Q: What is the target, and where does the binder sit?

A: It is a putative transcriptional regulator from Actinomycetes, possibly just one domain. The site is mostly helical and rich in arginine.

Q: The target sequence is: MPNTAPPGSVTHDTSGPPERSASPIRALRRAAGLTQGELGKHVGVTRQTIAAMEKGDYAPSVYLALRISRCLGSTVEALFPLDKEPL

The starting minibinder, 66 residues long, is: SPENEDEPISIDDFEDLVNPIFDDLAKLGLYSHEIDKEIIDTYRKNKGKKKAVEDAKKLKDKIINQ

Modelled complex:
Amino acid sequence: MPNTAPPGSVTHDTSGPPERSASPIRALRRAAGLTQGELGKHVGVTRQTIAAMEKGDYAPSVYLALRISRCLGSTVEALFPLDKEPL
Amino acid sequence: SPENEDEPISIDDFEDLVNPIFDDLAKLGLYSHEIDKEIIDTYRKNKGKKKAVEDAKKLKDKIINQ
Repeated sequence: MPNTAPPGSVTHDTSGPPERSASPIRALRRAAGLTQGELGKHVGVTRQTIAAMEKGDYAPSVYLALRISRCLGSTVEALFPLDKEPL
Repeated sequence: SPENEDEPISIDDFEDLVNPIFDDLAKLGLYSHEIDKEIIDTYRKNKGKKKAVEDAKKLKDKIINQ
């Protein structure tokens, strides 16, 4: 089998200055191509709840965290690491 | 400035700038996921440029004043 279609190019890095400490949920939501509103619709919360989770201002229930992890193809521990929680 | 309107803006920065629009609409009983999509679509319609923020504000005003 021929091993590839013609490659178009290397992946283009379009980053400007990255947001420092982007939350894991924001990074994975971005990778999935979802807006905050779209993720909220998929998991049954408002975009404001998603925004608050991404900023670390809202801790979801375990059931919401599981729905988010399933939607984003990740794990709860990857999305909500305990060592990022303010104590 | 008009030159800043052609500058690109990340989807995350756009969302942060337009999130107050959604708060205002919700307080007026006008929020829906369909309107959310319409507001966010200004980003795609403007090819990810800062002008999308101004278009989102215009759309909010249209929704409120209908």

How are mutations judged?

A: Every structure and effect on binding here comes from computation, with nothing measured experimentally. Each trial is compared with the parent, the best design so far, and its mutations carry forward only if it improves on that parent.

Q: What does I40L do in the binder's second helix?

A: Computed binding is about level, so the parent stays. I40 rests against target T35, whereas L40 has no lasting contact. The binder shifts, and its E15 gains salt bridges to target R26 and R30 but leaves Q36 and nears the like-charged E54.

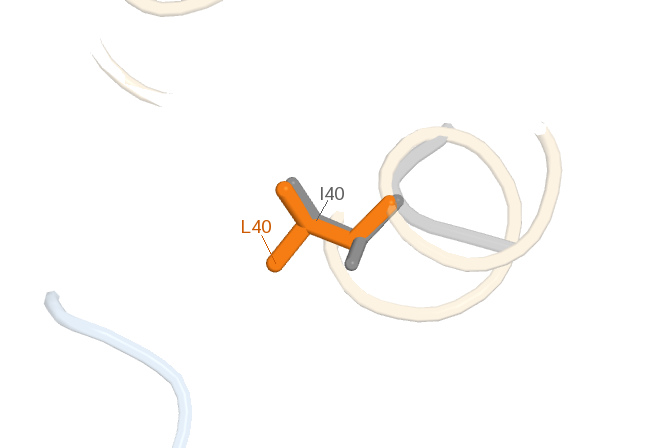
Binder I40L, old side chain gray and new orange, with no target residue (blue in other close-ups) near enough to draw. These views use one predicted model apiece and draw its polar contacts as dashes; the discussion ignores those that don't recur across predictions.

Q: And E15Y, in the first helix?

A: It comes out behind in the prediction. E15 pairs with target R29 and R47 and hydrogen-bonds to the Q36 backbone. The variant has no reliable placement, suggesting that this parent's pose depends on those links.

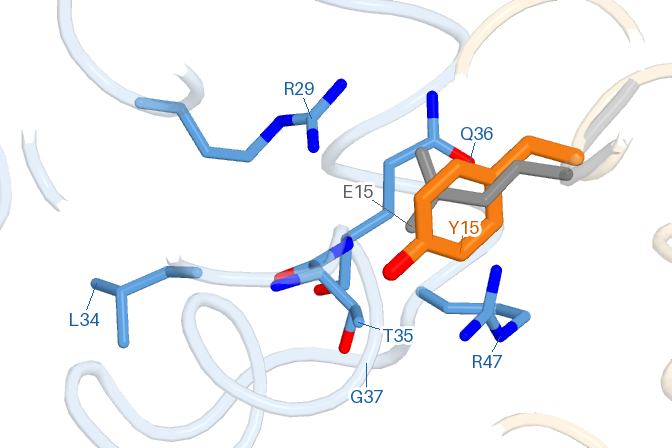
Binder E15Y, overlaid on the parent's pose near target R29, Q36 and R47.

Q: What about N19D, F22P and D36Q together?

A: Computed binding goes down, with no dependable pose. All three original residues touch target R47, through a hydrogen bond, packing and a salt bridge respectively. Proline may also disrupt the first helix, but its effect is not isolated.

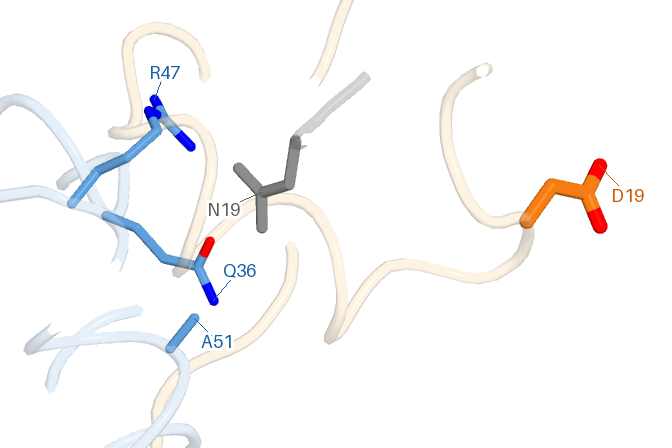
Binder N19D, overlaid near target Q36, R47 and A51.

Q: How do D12E, F22W, D23Y and I40Y fare?

A: They are predicted to diminish binding. In the parent, D12 pairs with target R29 and R30, while F22, D23 and I40 meet target R47, Q48 and T35 respectively. Every replacement is larger, so crowding is plausible, though the variant's placement is uncertain.

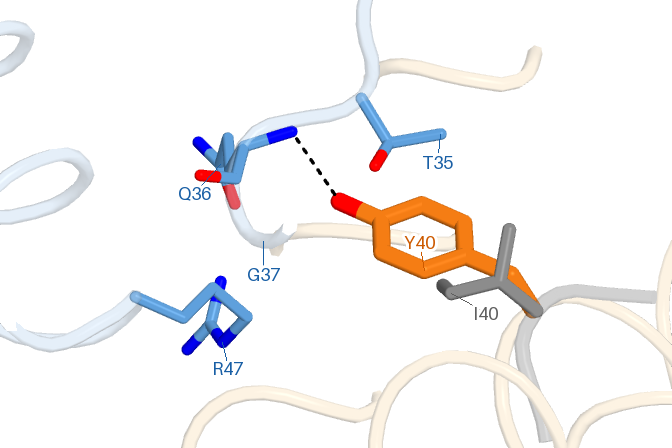
Binder I40Y with target T35, Q36, G37 and R47.

Q: What happens with F22L, A26D and H33S?

A: Computed binding goes up sharply, making this the new parent. In the second helix, H33 leans on target K41, whereas S33 hydrogen-bonds to target E38. In the first, L22 keeps the packing against target R47, and D26 grazes that arginine where alanine has no stable contact. The binder shifts, and its E15 gains a salt bridge to target R26. The small serine may permit better seating, but the three mutations share the credit.

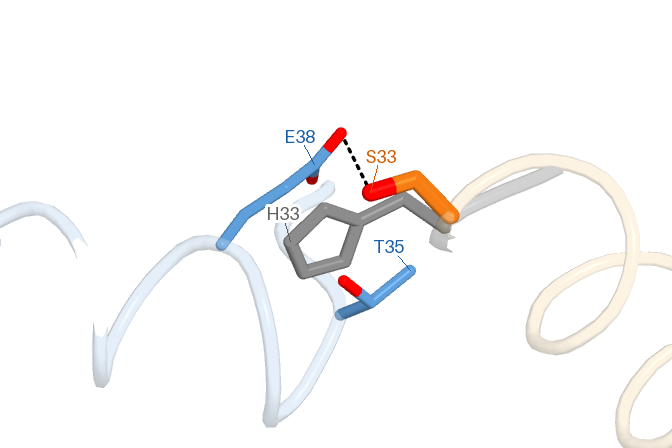
Binder H33S with target T35 and E38.

Q: And E15A, N19T and Y31F?

A: The trial comes out far behind in the prediction, without a convincing pose. The parent's E15 pairs with target R26, R29 and R30, its N19 hydrogen-bonds to target Q36, and its loop residue Y31 to the backbone of target G37. Losing any of these could matter.

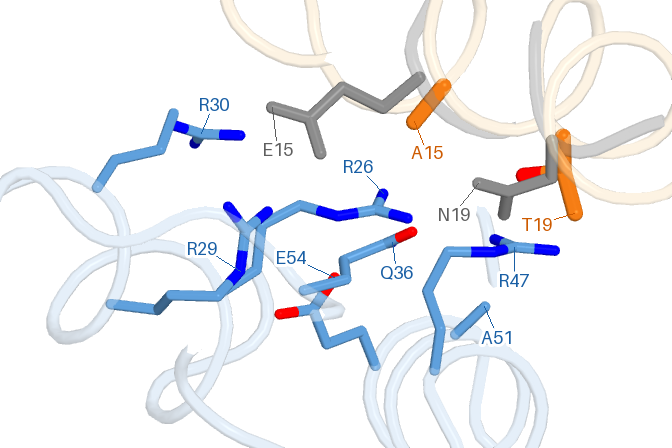
Binder E15A and N19T, overlaid near target R26, R29, R30 and Q36.

Q: What do E7V, I11L, L22F and E38K do to the binder?

A: They are predicted to boost binding, and all four carry forward. Position 11 still lies against target R30 and position 22 against target R47, while 7 and 38 make no steady contact before or after. These contacts do not explain the gain.

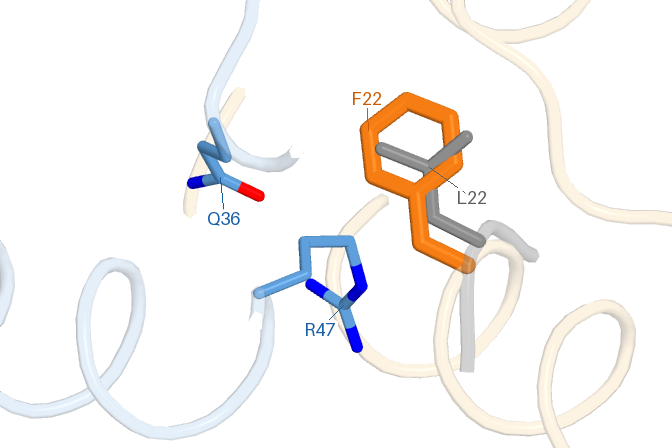
Binder L22F with target Q36 and R47.

Q: What about Y31R alone?

A: Computed binding goes down steeply. Y31 nestles against target G37 and R47 and hydrogen-bonds to the G37 backbone. Arginine loses the G37 contacts and puts a positive charge beside R47, which probably repels it.

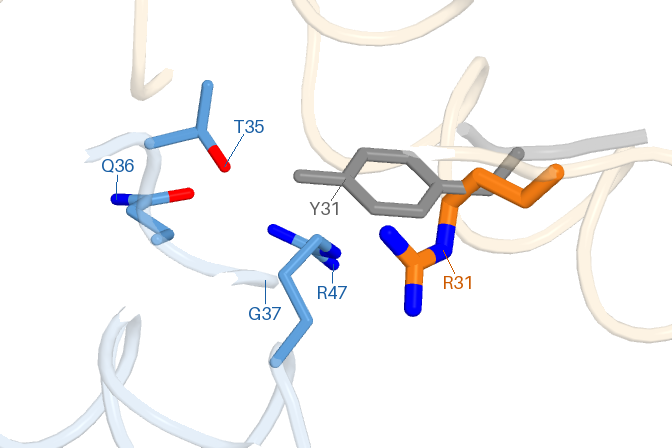
Binder Y31R with target T35, Q36, G37 and R47.

Q: And D12E, D13N, E15N and D23V?

A: They are predicted to diminish binding greatly, leaving no trustworthy pose. These four first-helix acids all form salt bridges with target arginines, including binder D13 with R20 and binder D23 with R47. Removing three negative charges likely weakens the match to this positive surface.

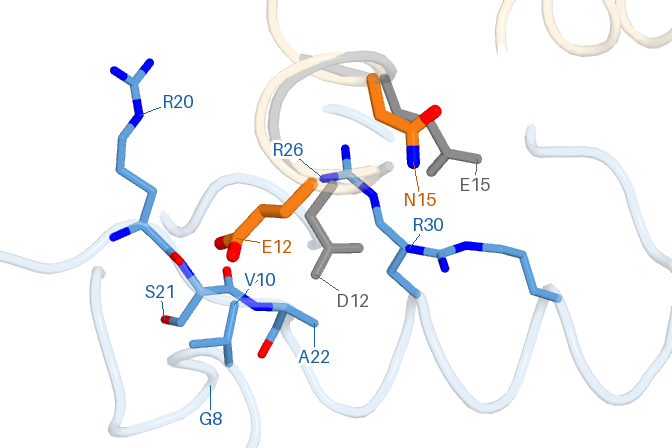
Binder E15N and D12E, overlaid near target A22, R26 and R30.

Q: How does E15Y fare on the current parent?

A: It comes out ahead in the prediction and becomes the parent. E15 has salt bridges but also sits near the negative target E54. Y15 lies against target R26 and hydrogen-bonds to R29, plausibly keeping useful contact without that repulsion. Binder D12 also moves its salt bridge from target R30 to R26. The same mutation falls behind on the starting design, so its value seems to depend on the surrounding pose.

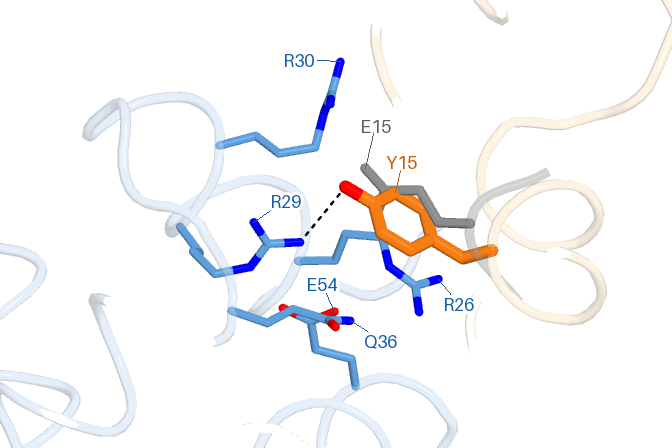
Binder E15Y with target R26, R29, R30 and E54.

Q: What does Y31F do by itself?

A: Computed binding goes far down, and the binder cannot be placed with confidence. Phenylalanine keeps the ring and lacks only the hydroxyl, which points to the hydrogen bond with the target's G37 backbone as an anchor.

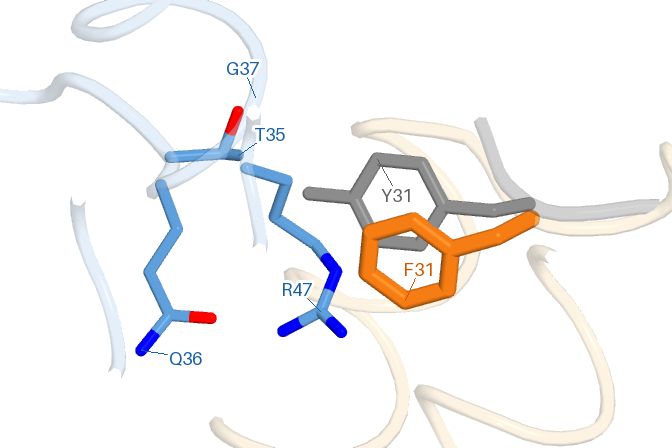
Binder Y31F, overlaid near target G37 and R47.

Q: What about D16R, N19R and D26E?

A: They come out far behind in the prediction, with no settled pose. In the parent, D16 only brushes target K55, N19 hydrogen-bonds to target Q36, and D26 engages target R47 and Q48. Two added arginines probably suit this positive site poorly, though lengthening D26 may also cost something.

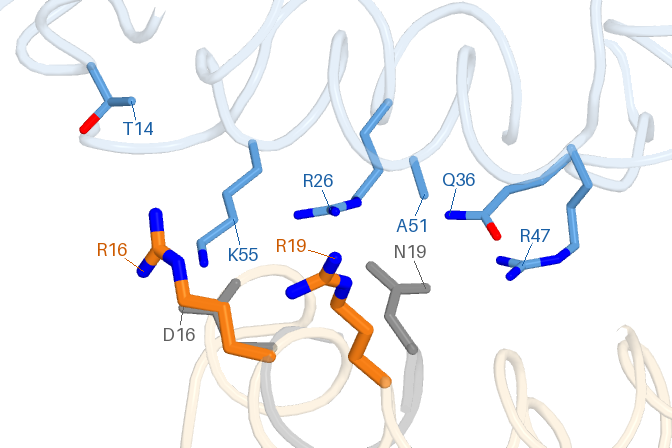
Binder N19R and D16R, overlaid near target R26, Q36, R47 and K55.

Q: And D12E, Y15N and N19F?

A: This trial is predicted to diminish binding severely, and its pose is unresolved. Binder D12 and Y15 both hold target R26. Asparagine offers less packing surface than tyrosine, and phenylalanine cannot reproduce N19's hydrogen bond to target Q36, so several causes are possible.

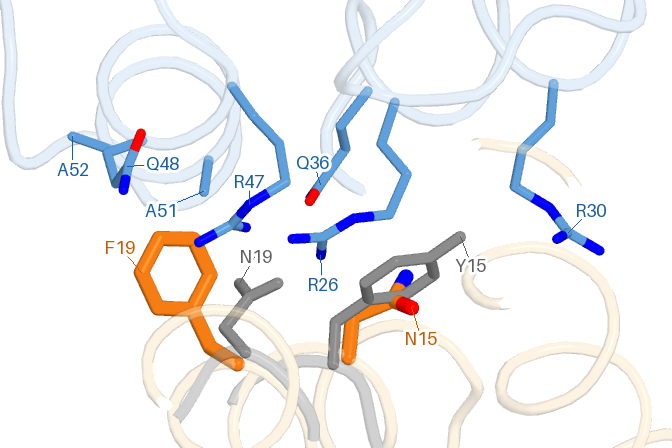
Binder N19F and Y15N, overlaid near target R26, Q36 and R47.

Q: What follows from Y15E, D26A, S33H and K60Y?

A: Computed binding goes down by a wide margin. Three mutations restore starting residues, and the binder docks differently. Its E15 returns to target R29 and R47, A26 loses the salt bridge to target R47, and H33 trades hydrogen bonds with target T35 and E38 for contact with K41. Binder position 60, in the third helix, has no steady contact either way.

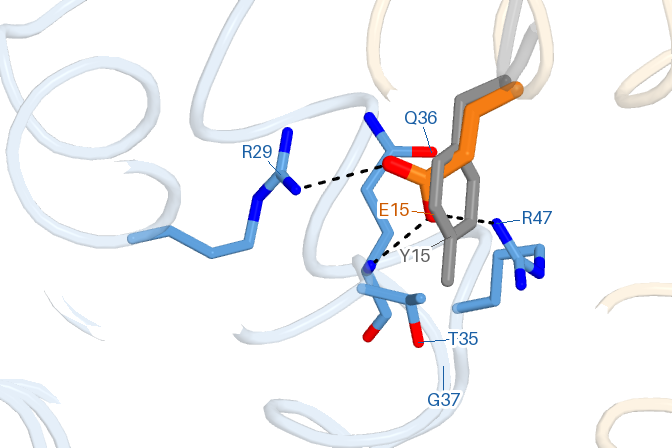
Binder Y15E with target R29, T35, Q36 and R47.

Q: How about Y15E with N19S and Y43H?

A: It comes out behind in the prediction. E15 regains its arginine partners but again neighbors target E54. S19 hydrogen-bonds to target R47 instead of Q36, and binder D26 loses its salt bridge to that arginine. Position 43 has no stable target contact before or after. Restoring charge pairs apparently does not offset the other changes.

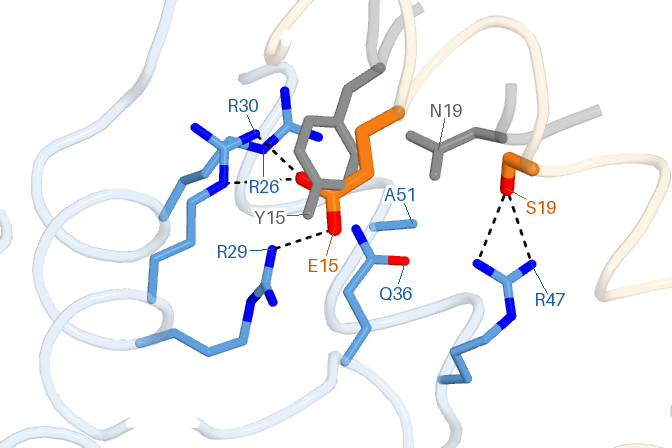
Binder Y15E and N19S with target R26, R29, R30, Q36 and R47.

Q: And L11M, F22L and Y31L?

A: They are predicted to diminish binding greatly. The binder adopts another pose, with M11 off target R30 and L22 still against target R47. L31 loses target G37 and makes a backbone hydrogen bond to target R26. Given the other mutations at 31, losing tyrosine is the likeliest cause.

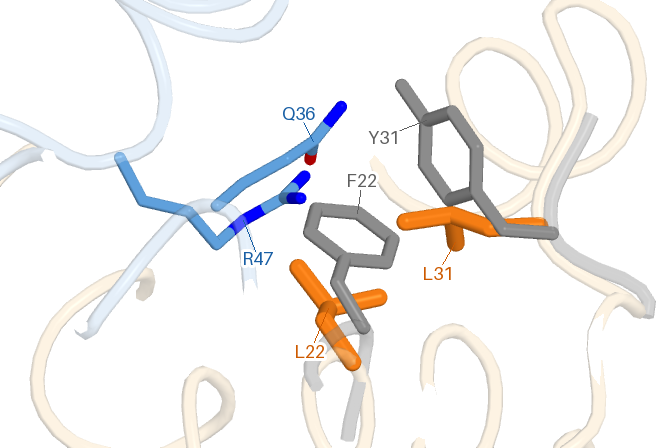
Binder Y31L and F22L with target Q36 and R47.

Q: Which design is best overall?

A: The one carrying E7V, I11L, E15Y, A26D, H33S and E38K. It comes out far ahead of the start in the prediction, with a confidently modelled interface.

Its sequence is: SPENEDVPISLDDFYDLVNPIFDDLDKLGLYSSEIDKKIIDTYRKNKGKKKAVEDAKKLKDKIINQ

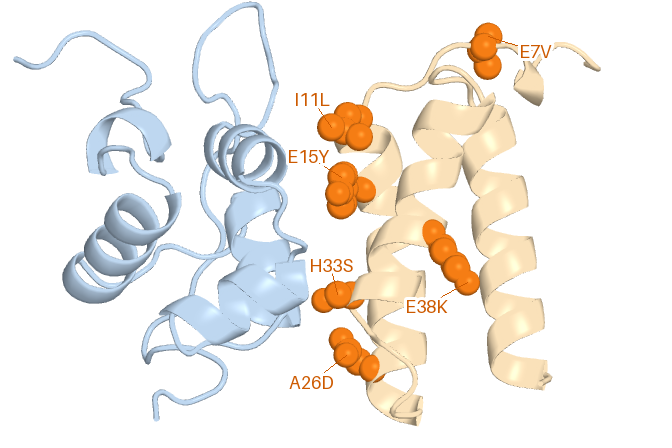
The final complex, target pale blue and binder pale orange, with side chains that differ from the start as orange spheres.

Q: What does this target want from a binder?

A: The predictions favor tyrosine at binder position 31, reaching the target's G37 backbone, and, in this pose, tyrosine at 15 against target R26 and R29. Single mutations support both.

With less direct evidence, they favor acids at 12, 23 and 26 facing target R26 and R47, and hydrophobic side chains at 11 and 22 against target R30 and R47. They also favor asparagine at 19 for target Q36, and a small hydrogen-bonding residue at 33 for target T35 and E38.

They argue against replacing Y31, adding positive charge beside the target's arginines, or removing several first-helix acids at once.